Designing a minibinder for a DUF559 protein

How can a binder grip a surface where small greasy patches lie among charges of both signs? This site on a DUF559 domain-containing protein from Paracoccaceae mixes leucine, valine and alanine with arginine, aspartate and glutamate, and covering a charged group without giving it a partner costs energy. Nothing here is measured in the laboratory: both the structures and the binding effects are computed predictions.

Target sequence: MRQDPRQTHDARLLRQNLVLAEQALWQALRNRGLGGLKFRRQAPIGAFIVDFLCVERRLILEIDAVSPPARAAWLKAQGFRLLHLQPTAILTNLPGCLQHLAQELSL

Starting minibinder, 76 residues: MPELAERRTDRELMALFREEQRVAQRLARRYGLSEEETQLGKDEFRDTYPDSDDMPPEEVFRLLRETFREFARRVR

Backbone model:
């Protein structure tokens, strides 16, 4: 009665897509799979946890459309570049996402 | 017009879920949980509160903190 079945269903699909996108991207990045670069999952930086971190290139990858402005500003002030990837882009065109990343990383 | 509150948009749902993930990861770090244990804690939260998508965000985060605290005590 309190819940809207369509919203609950939509939320489950969104969560599922985020999980699948994270897994897909990690399989491509793990073990130095992109240009020999080391990526870490769920990496701590100060008080924040970021989805993927490449320390060597000072790059943070986030799978979502939105980051709180204060979080984004603080991470950038620490010298990191933030790049956001959409879950659907990862799930439907991972090669294109990786090509974009390679360009951003001068690989 | 006495219109009911609109459903959350996909953008709002995504933002809330992303924040839930960030809070859970901070709690996992605080309690020294492994990656596997952290996922189990997240699964327990979702199983315990299937209606969380309809809750105010502050209530969701409070319940998430409580879930992880109790979970961490059990897996010590």
């Amino acid at each position: 009665m309190r819940q809207d079945p369509r919203q609950t269903h939509d939320a489950r699909l969104l969560r599922q897509n985020l999980v699948l996108a994270e897994q897909a991207l990690w399989q491509a990045l793990r073990n130095r799979g992109l240009g020999g670069l080391k990526f870490r999952r769920q990496a701590p930086i100060g008080a924040f946890i970021v989805d993927f971190l490449c320390v060597e290139r000072r790059l943070i990858l986030e799978i979502d459309a939105v980051s709180p402005p204060a979080r984004a500003a603080w991470l950038k002030a620490q010298g990191f570049r933030l790049l956001h990837l959409q879950p659907t882009a990862i799930l439907t065109n991972l090669p294109g996402c990786l090509q974009h990343l390679a360009q951003e990383l001068s690989l | 017009m006495p219109e009911l509150a609109e459903r959350r948009t996909d953008r709002e749902l995504m933002a809330l879920f992303r924040e839930e993930q960030r809070v859970a990861q901070r709690l996992a770090r605080r309690y020294g949980l492994s990656e596997e244990e952290t996922q189990l804690g997240k699964d327990e939260f979702r199983d315990t509160y299937p209606d969380s998508d309809d809750m105010p965000p502050e209530e969701v985060f409070r319940l998430l903190r409580e879930t992880f605290r109790e979970f961490a005590r059990r897996v010590r």

A script chooses the mutations and applies each step to the current lead, the best design so far.

Binder R7, in a loop, forms a salt bridge with target D10 and rests against target R6 and Q7. What does R7K do? Predicted affinity stays about level, so the starting design remains the current lead. The lysine only grazes R6 and Q7, and binder R8 loses its backbone hydrogen bond to Q7. Less repulsion from R6 may offset this and the lost salt bridge.

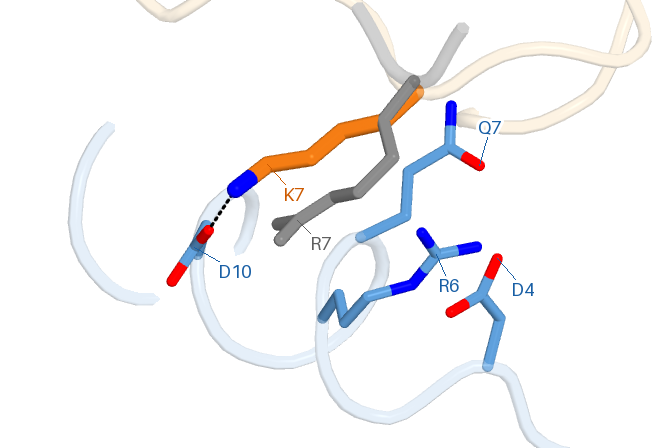
R7K beside target D4, R6, Q7 and D10, with the old side chain gray, the new one orange and target residues blue. Only one of the repeated predictions is pictured each time, with dashes for its possible hydrogen bonds; the description keeps to bonds found in a majority of the models.

In another loop, binder D54 touches target Q3 and hydrogen-bonds to Q7. What follows from reversing its charge with D54K? The mutation is expected to reduce affinity and is dropped. The variant has no reliable modelled placement, so contacts cannot explain the loss.

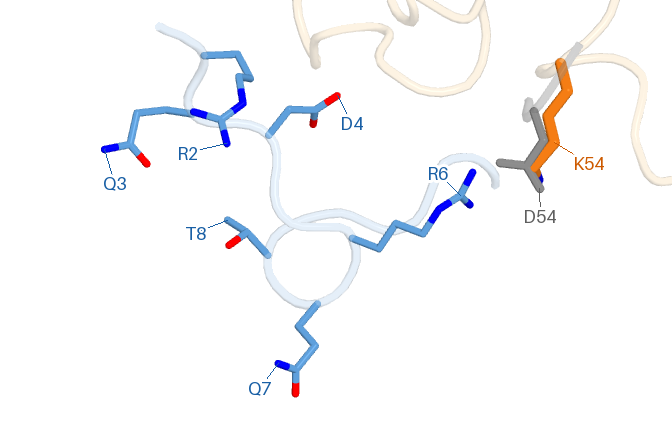
D54K with target Q3, D4, Q7 and T8.

Binder R46, on helix 3, lies against target R15 despite their shared positive charge. How does R46V fare? Weaker binding is predicted, and the arginine stays. The binder's position is uncertain, but in this design the long side chain's packing may outweigh the repulsion.

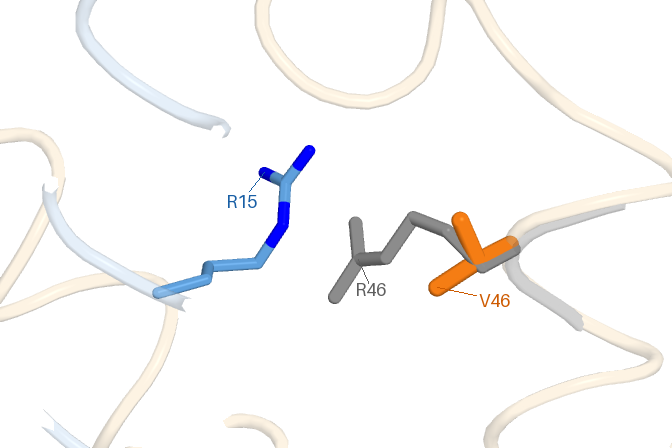
R46V overlaid on the earlier pose, beside target R15.

Binder R8 bonds through its backbone to target Q7, binder D51 brushes target Q3, and binder D54 contacts both. What happens with R8H, D51Y and D54N together? The set is expected to reduce affinity and is discarded. Without a dependable structure, no single mutation can be blamed.

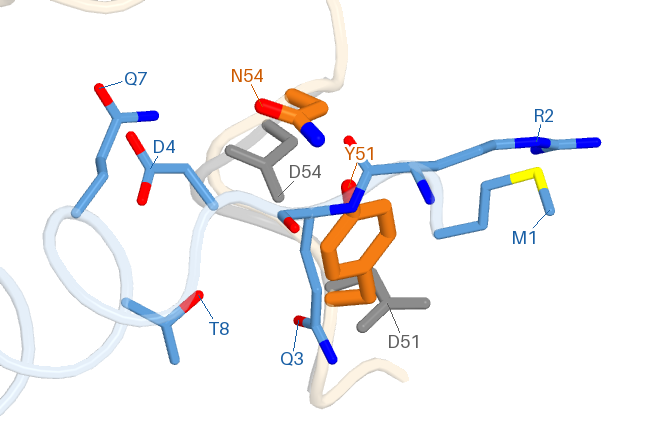
D54N and D51Y overlaid on the earlier pose, near target Q3, D4 and Q7.

On binder helix 2, M14 meets target D64 and P87, F17 covers target R15 and L18, and R22 forms salt bridges with target E62 and D64. What about M14I, F17S and R22K? Computed affinity falls, leaving the current lead unchanged. No clear bound arrangement emerges, though lost nonpolar surface and the lysine's shorter reach could both contribute.

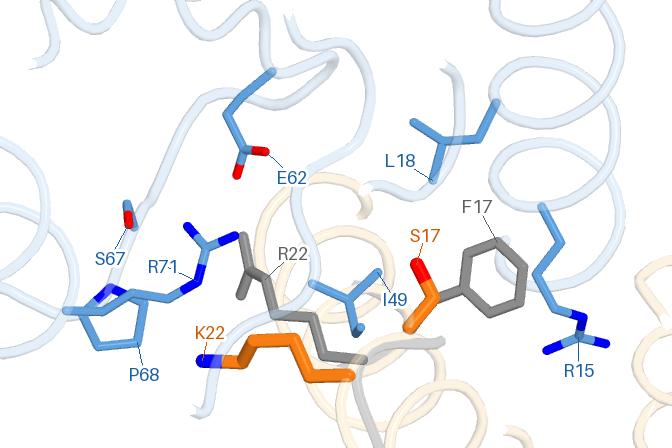
R22K and F17S overlaid on the earlier pose, with target R15, L18, E62 and R71.

What if binder D54, beside target Q3 and Q7, keeps its charge but lengthens through D54E? This is expected to reduce affinity, so the aspartate remains. The extra carbon might disturb the hydrogen bond to Q7, but the model is too uncertain to show it.

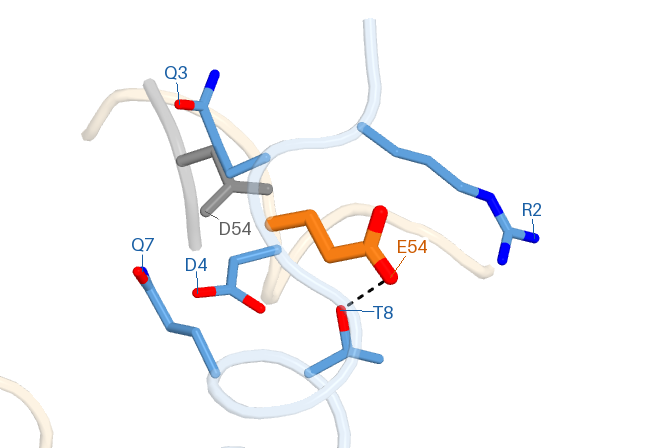
D54E with target Q3, D4, Q7 and T8.

Binder R18 forms salt bridges with target D51 and D64, bonds to the backbone of I63 and leans on L18. How does R18W do alongside D51S and D54K, in the binder loop near target Q3? A large drop in affinity is predicted, and none is kept. The complex cannot be placed with confidence. Tryptophan cannot replace arginine's salt bridges, which makes it a plausible cause, although D54K alone is already unfavorable in this design.

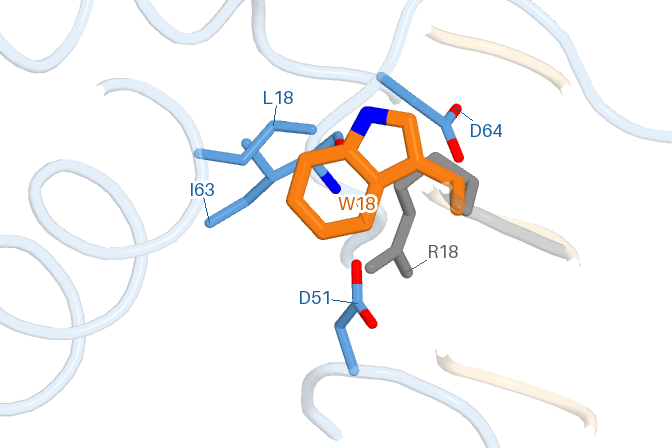
R18W overlaid on the earlier pose, among target L18, D51, I63 and D64.

Binder F17 sits on target R15 and L18, while binder Q21 and K42 have no lasting target contact. What do F17I, Q21F and K42R bring? Together they are expected to enhance affinity, and the variant becomes the current lead. I17 now packs against target A11, L14 and R15, and F21 against target R15, L18 and V19, while binder R42 stays off the interface. Binder E20 also gains a salt bridge to R15. Broader nonpolar coverage and the new charge pair probably outweigh a few contacts lost elsewhere, though the credit belongs to the set.

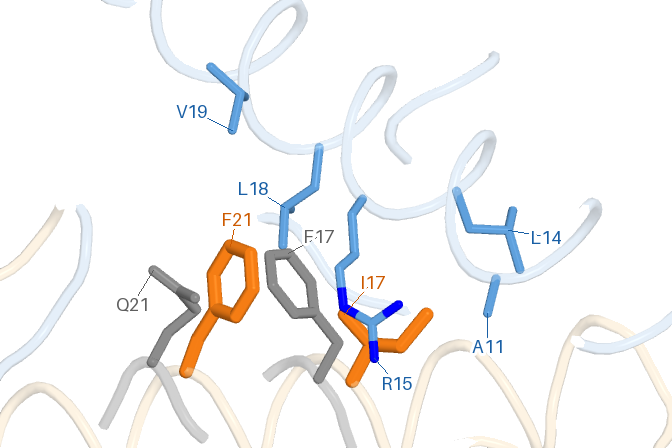
F17I and Q21F with target A11, L14, R15, L18 and V19.

Binder M14 now rests on target L14. Does M14L matter? Little change in affinity is expected, and the methionine stays. The leucine touches target L18 and A65 instead, apparently trading one nonpolar contact for another of similar worth.

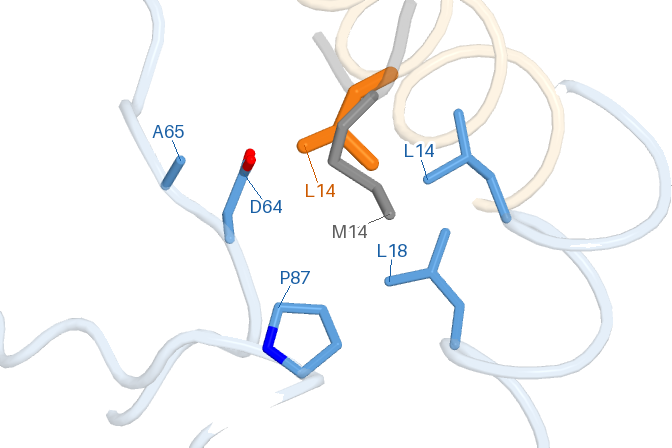
M14L with target L14, L18, D64, A65 and P87.

In the current lead, binder D54 touches target Q3 and hydrogen-bonds to Q7 and the backbone of D4. What is the effect of D54S? Modelled affinity is much the same, and the mutation is not adopted. Serine only skims these residues, suggesting that the aspartate's bonds bring little net benefit here.

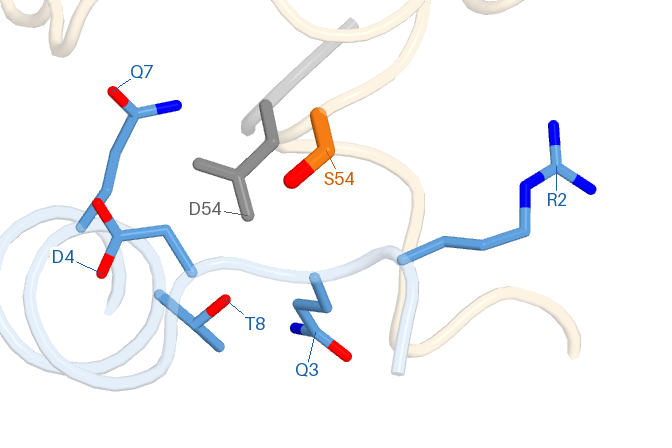
D54S with target R2, Q3, D4 and Q7.

Binder L13 nestles against target Q7, D10, A11 and L14. How does L13E turn out? It is expected to reduce affinity sharply and is rejected. There is no trustworthy pose, but a carboxylate would probably be costly to bury against nonpolar residues and would repel target D10.

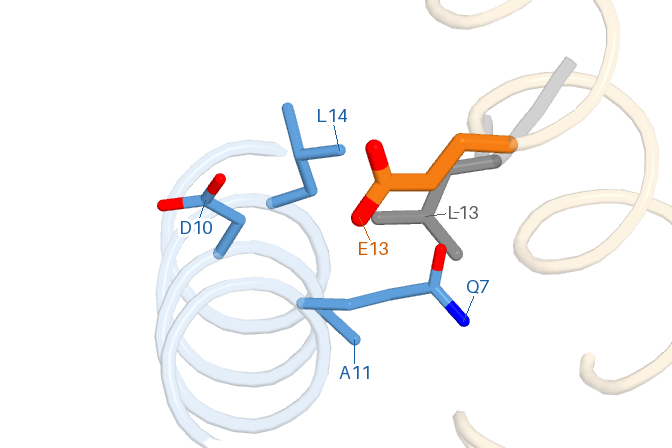
L13E overlaid on the earlier pose, facing target Q7, D10, A11 and L14.

Binder E20 pairs with target R15, binder F21 covers target R15, L18 and V19, and binder R26 just reaches target A47. What comes of E20M, F21P and R26H? Predicted binding is far weaker, so the current lead stands. The bound geometry is unresolved. The set removes a salt bridge and an aromatic ring and puts proline inside a helix, any of which could hurt.

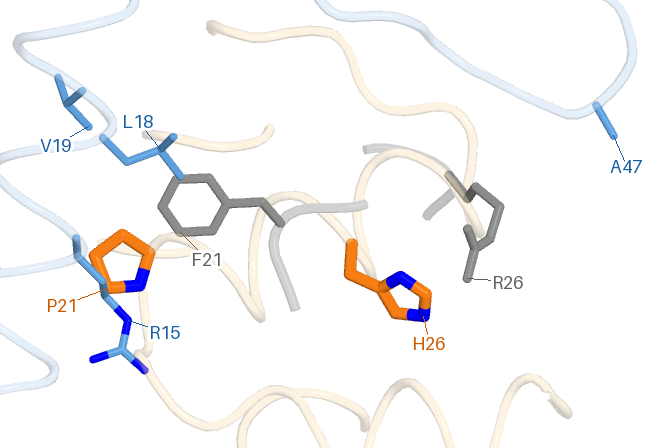
R26H and F21P overlaid on the earlier pose, with target R15, L18, V19 and A47.

Binder R46 still lies against the like charge of target R15. What does the opposite charge, R46E, do? A steep loss of affinity is expected, and the glutamate is dropped. No firm structure explains why. One possibility is that R15 already has acidic partners in binder E20 and D53, so another crowds negative charges together.

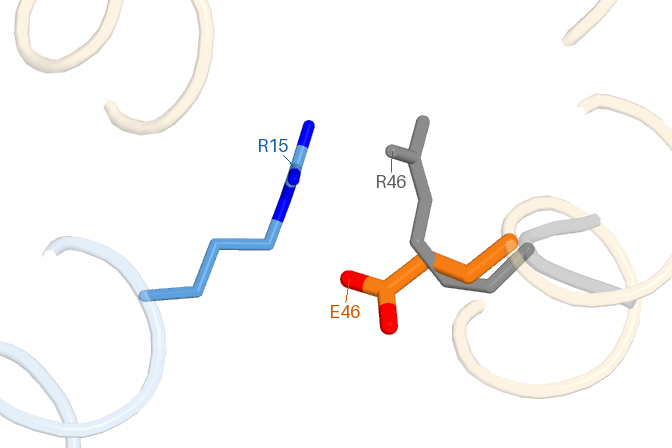
R46E overlaid on the earlier pose, beside target R15.

What if that same arginine against target R15 undergoes R46V in the current lead? This time the mutation is expected to enhance affinity, and it is carried forward. Valine keeps the packing on R15 without the repulsion. Binder S52 gains a hydrogen bond to R15, while binder D53 gives up its salt bridge there and adds a hydrogen bond to target Q7. The same mutation is unfavorable in the starting design, so perhaps arginine becomes dispensable once binder I17, E20 and F21 surround R15.

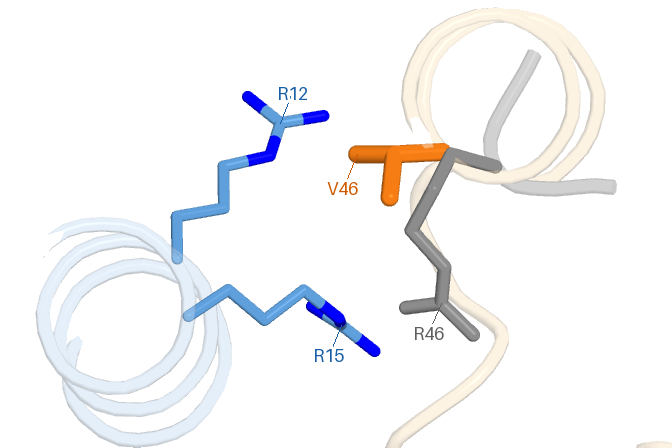
R46V with target R12 and R15.

Binder D54 continues to touch target Q3 and bond to Q7. How does D54K fare in this setting? Computed affinity rises, making this the current lead. The lysine lies along target Q3 and D4 and hydrogen-bonds to T8 and the D4 backbone, and binder D53 also bonds to T8. Given the loss in the starting design, charge alone is an unlikely explanation; the intervening mutations may position the loop so that lysine can reach these partners.

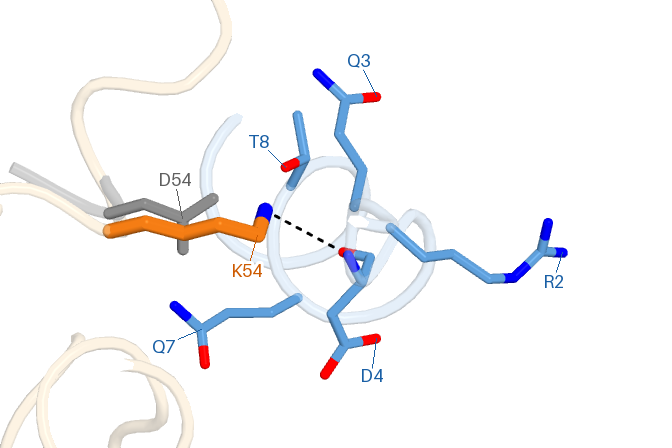
D54K with target Q3, D4, Q7 and T8.

Binder R11 makes only glancing contact with target V66. What does R11K change? It is expected to leave affinity about the same and is not retained. The lysine settles against V66 and binder R29 bonds to the backbone of target Q42, but these contacts seem to add little.

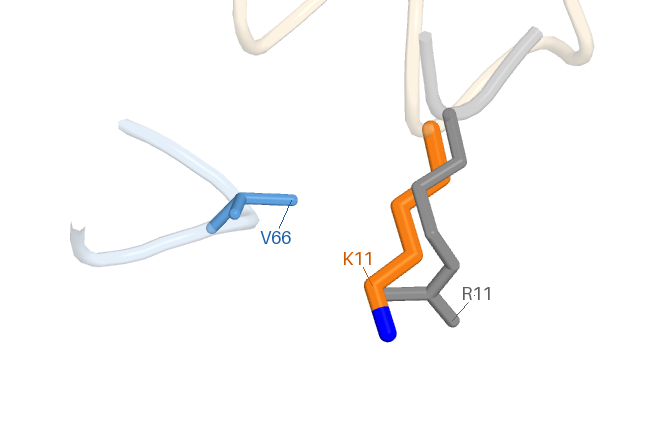
R11K beside target V66.

Binder K54 engages target Q3, D4 and T8. What happens with K54P? It is expected to reduce affinity greatly, so the lysine stays. Proline keeps only the Q3 contact. Binder R8 and D53 lose their backbone bonds to target Q7, and binder S52 loses its bond to target R15, which suggests that proline's rigid backbone reshapes the loop.

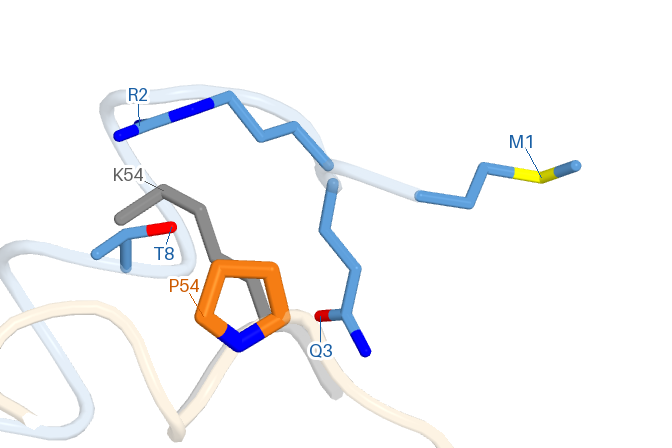
K54P with the earlier binder overlaid on the new pose, near target M1, R2, Q3 and T8.

The best design overall carries F17I, Q21F, K42R, R46V and D54K, and is predicted to bind far more strongly than the start.

Final sequence: MPELAERRTDRELMALIREEFRVAQRLARRYGLSEEETQLGRDEFVDTYPDSDKMPPEEVFRLLRETFREFARRVR

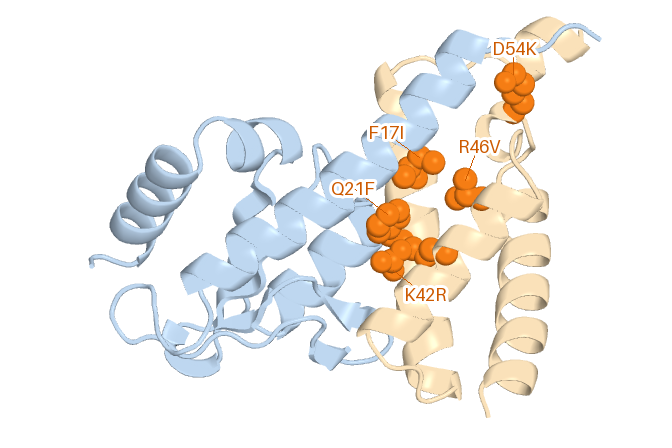
The final complex, with the target pale blue, the binder pale orange and side chains that differ from the start as orange spheres.

The predictions favor a binder with nonpolar side chains at 13, 14, 17 and 21, covering target A11, L14, L18, V19 and the stalk of R15. Methionine and leucine serve about equally at 14. Beside this strip, binder arginines at 18 and 22 meet target D51, E62 and D64, although neither is tested alone. Around target R15, the favored arrangement is glutamate at binder position 20, serine at 52 and, once I17 and F21 are present, valine at 46. In that setting, binder D53 and K54 hold the target's N-terminal stretch through hydrogen bonds.

The predictions disfavor glutamate at binder position 13 or 46, proline at 54, and the combinations that put proline at 21 or tryptophan at 18. Positions 46 and 54 depend on the rest of the binder, so a mutation rejected there deserves another look after the interface changes.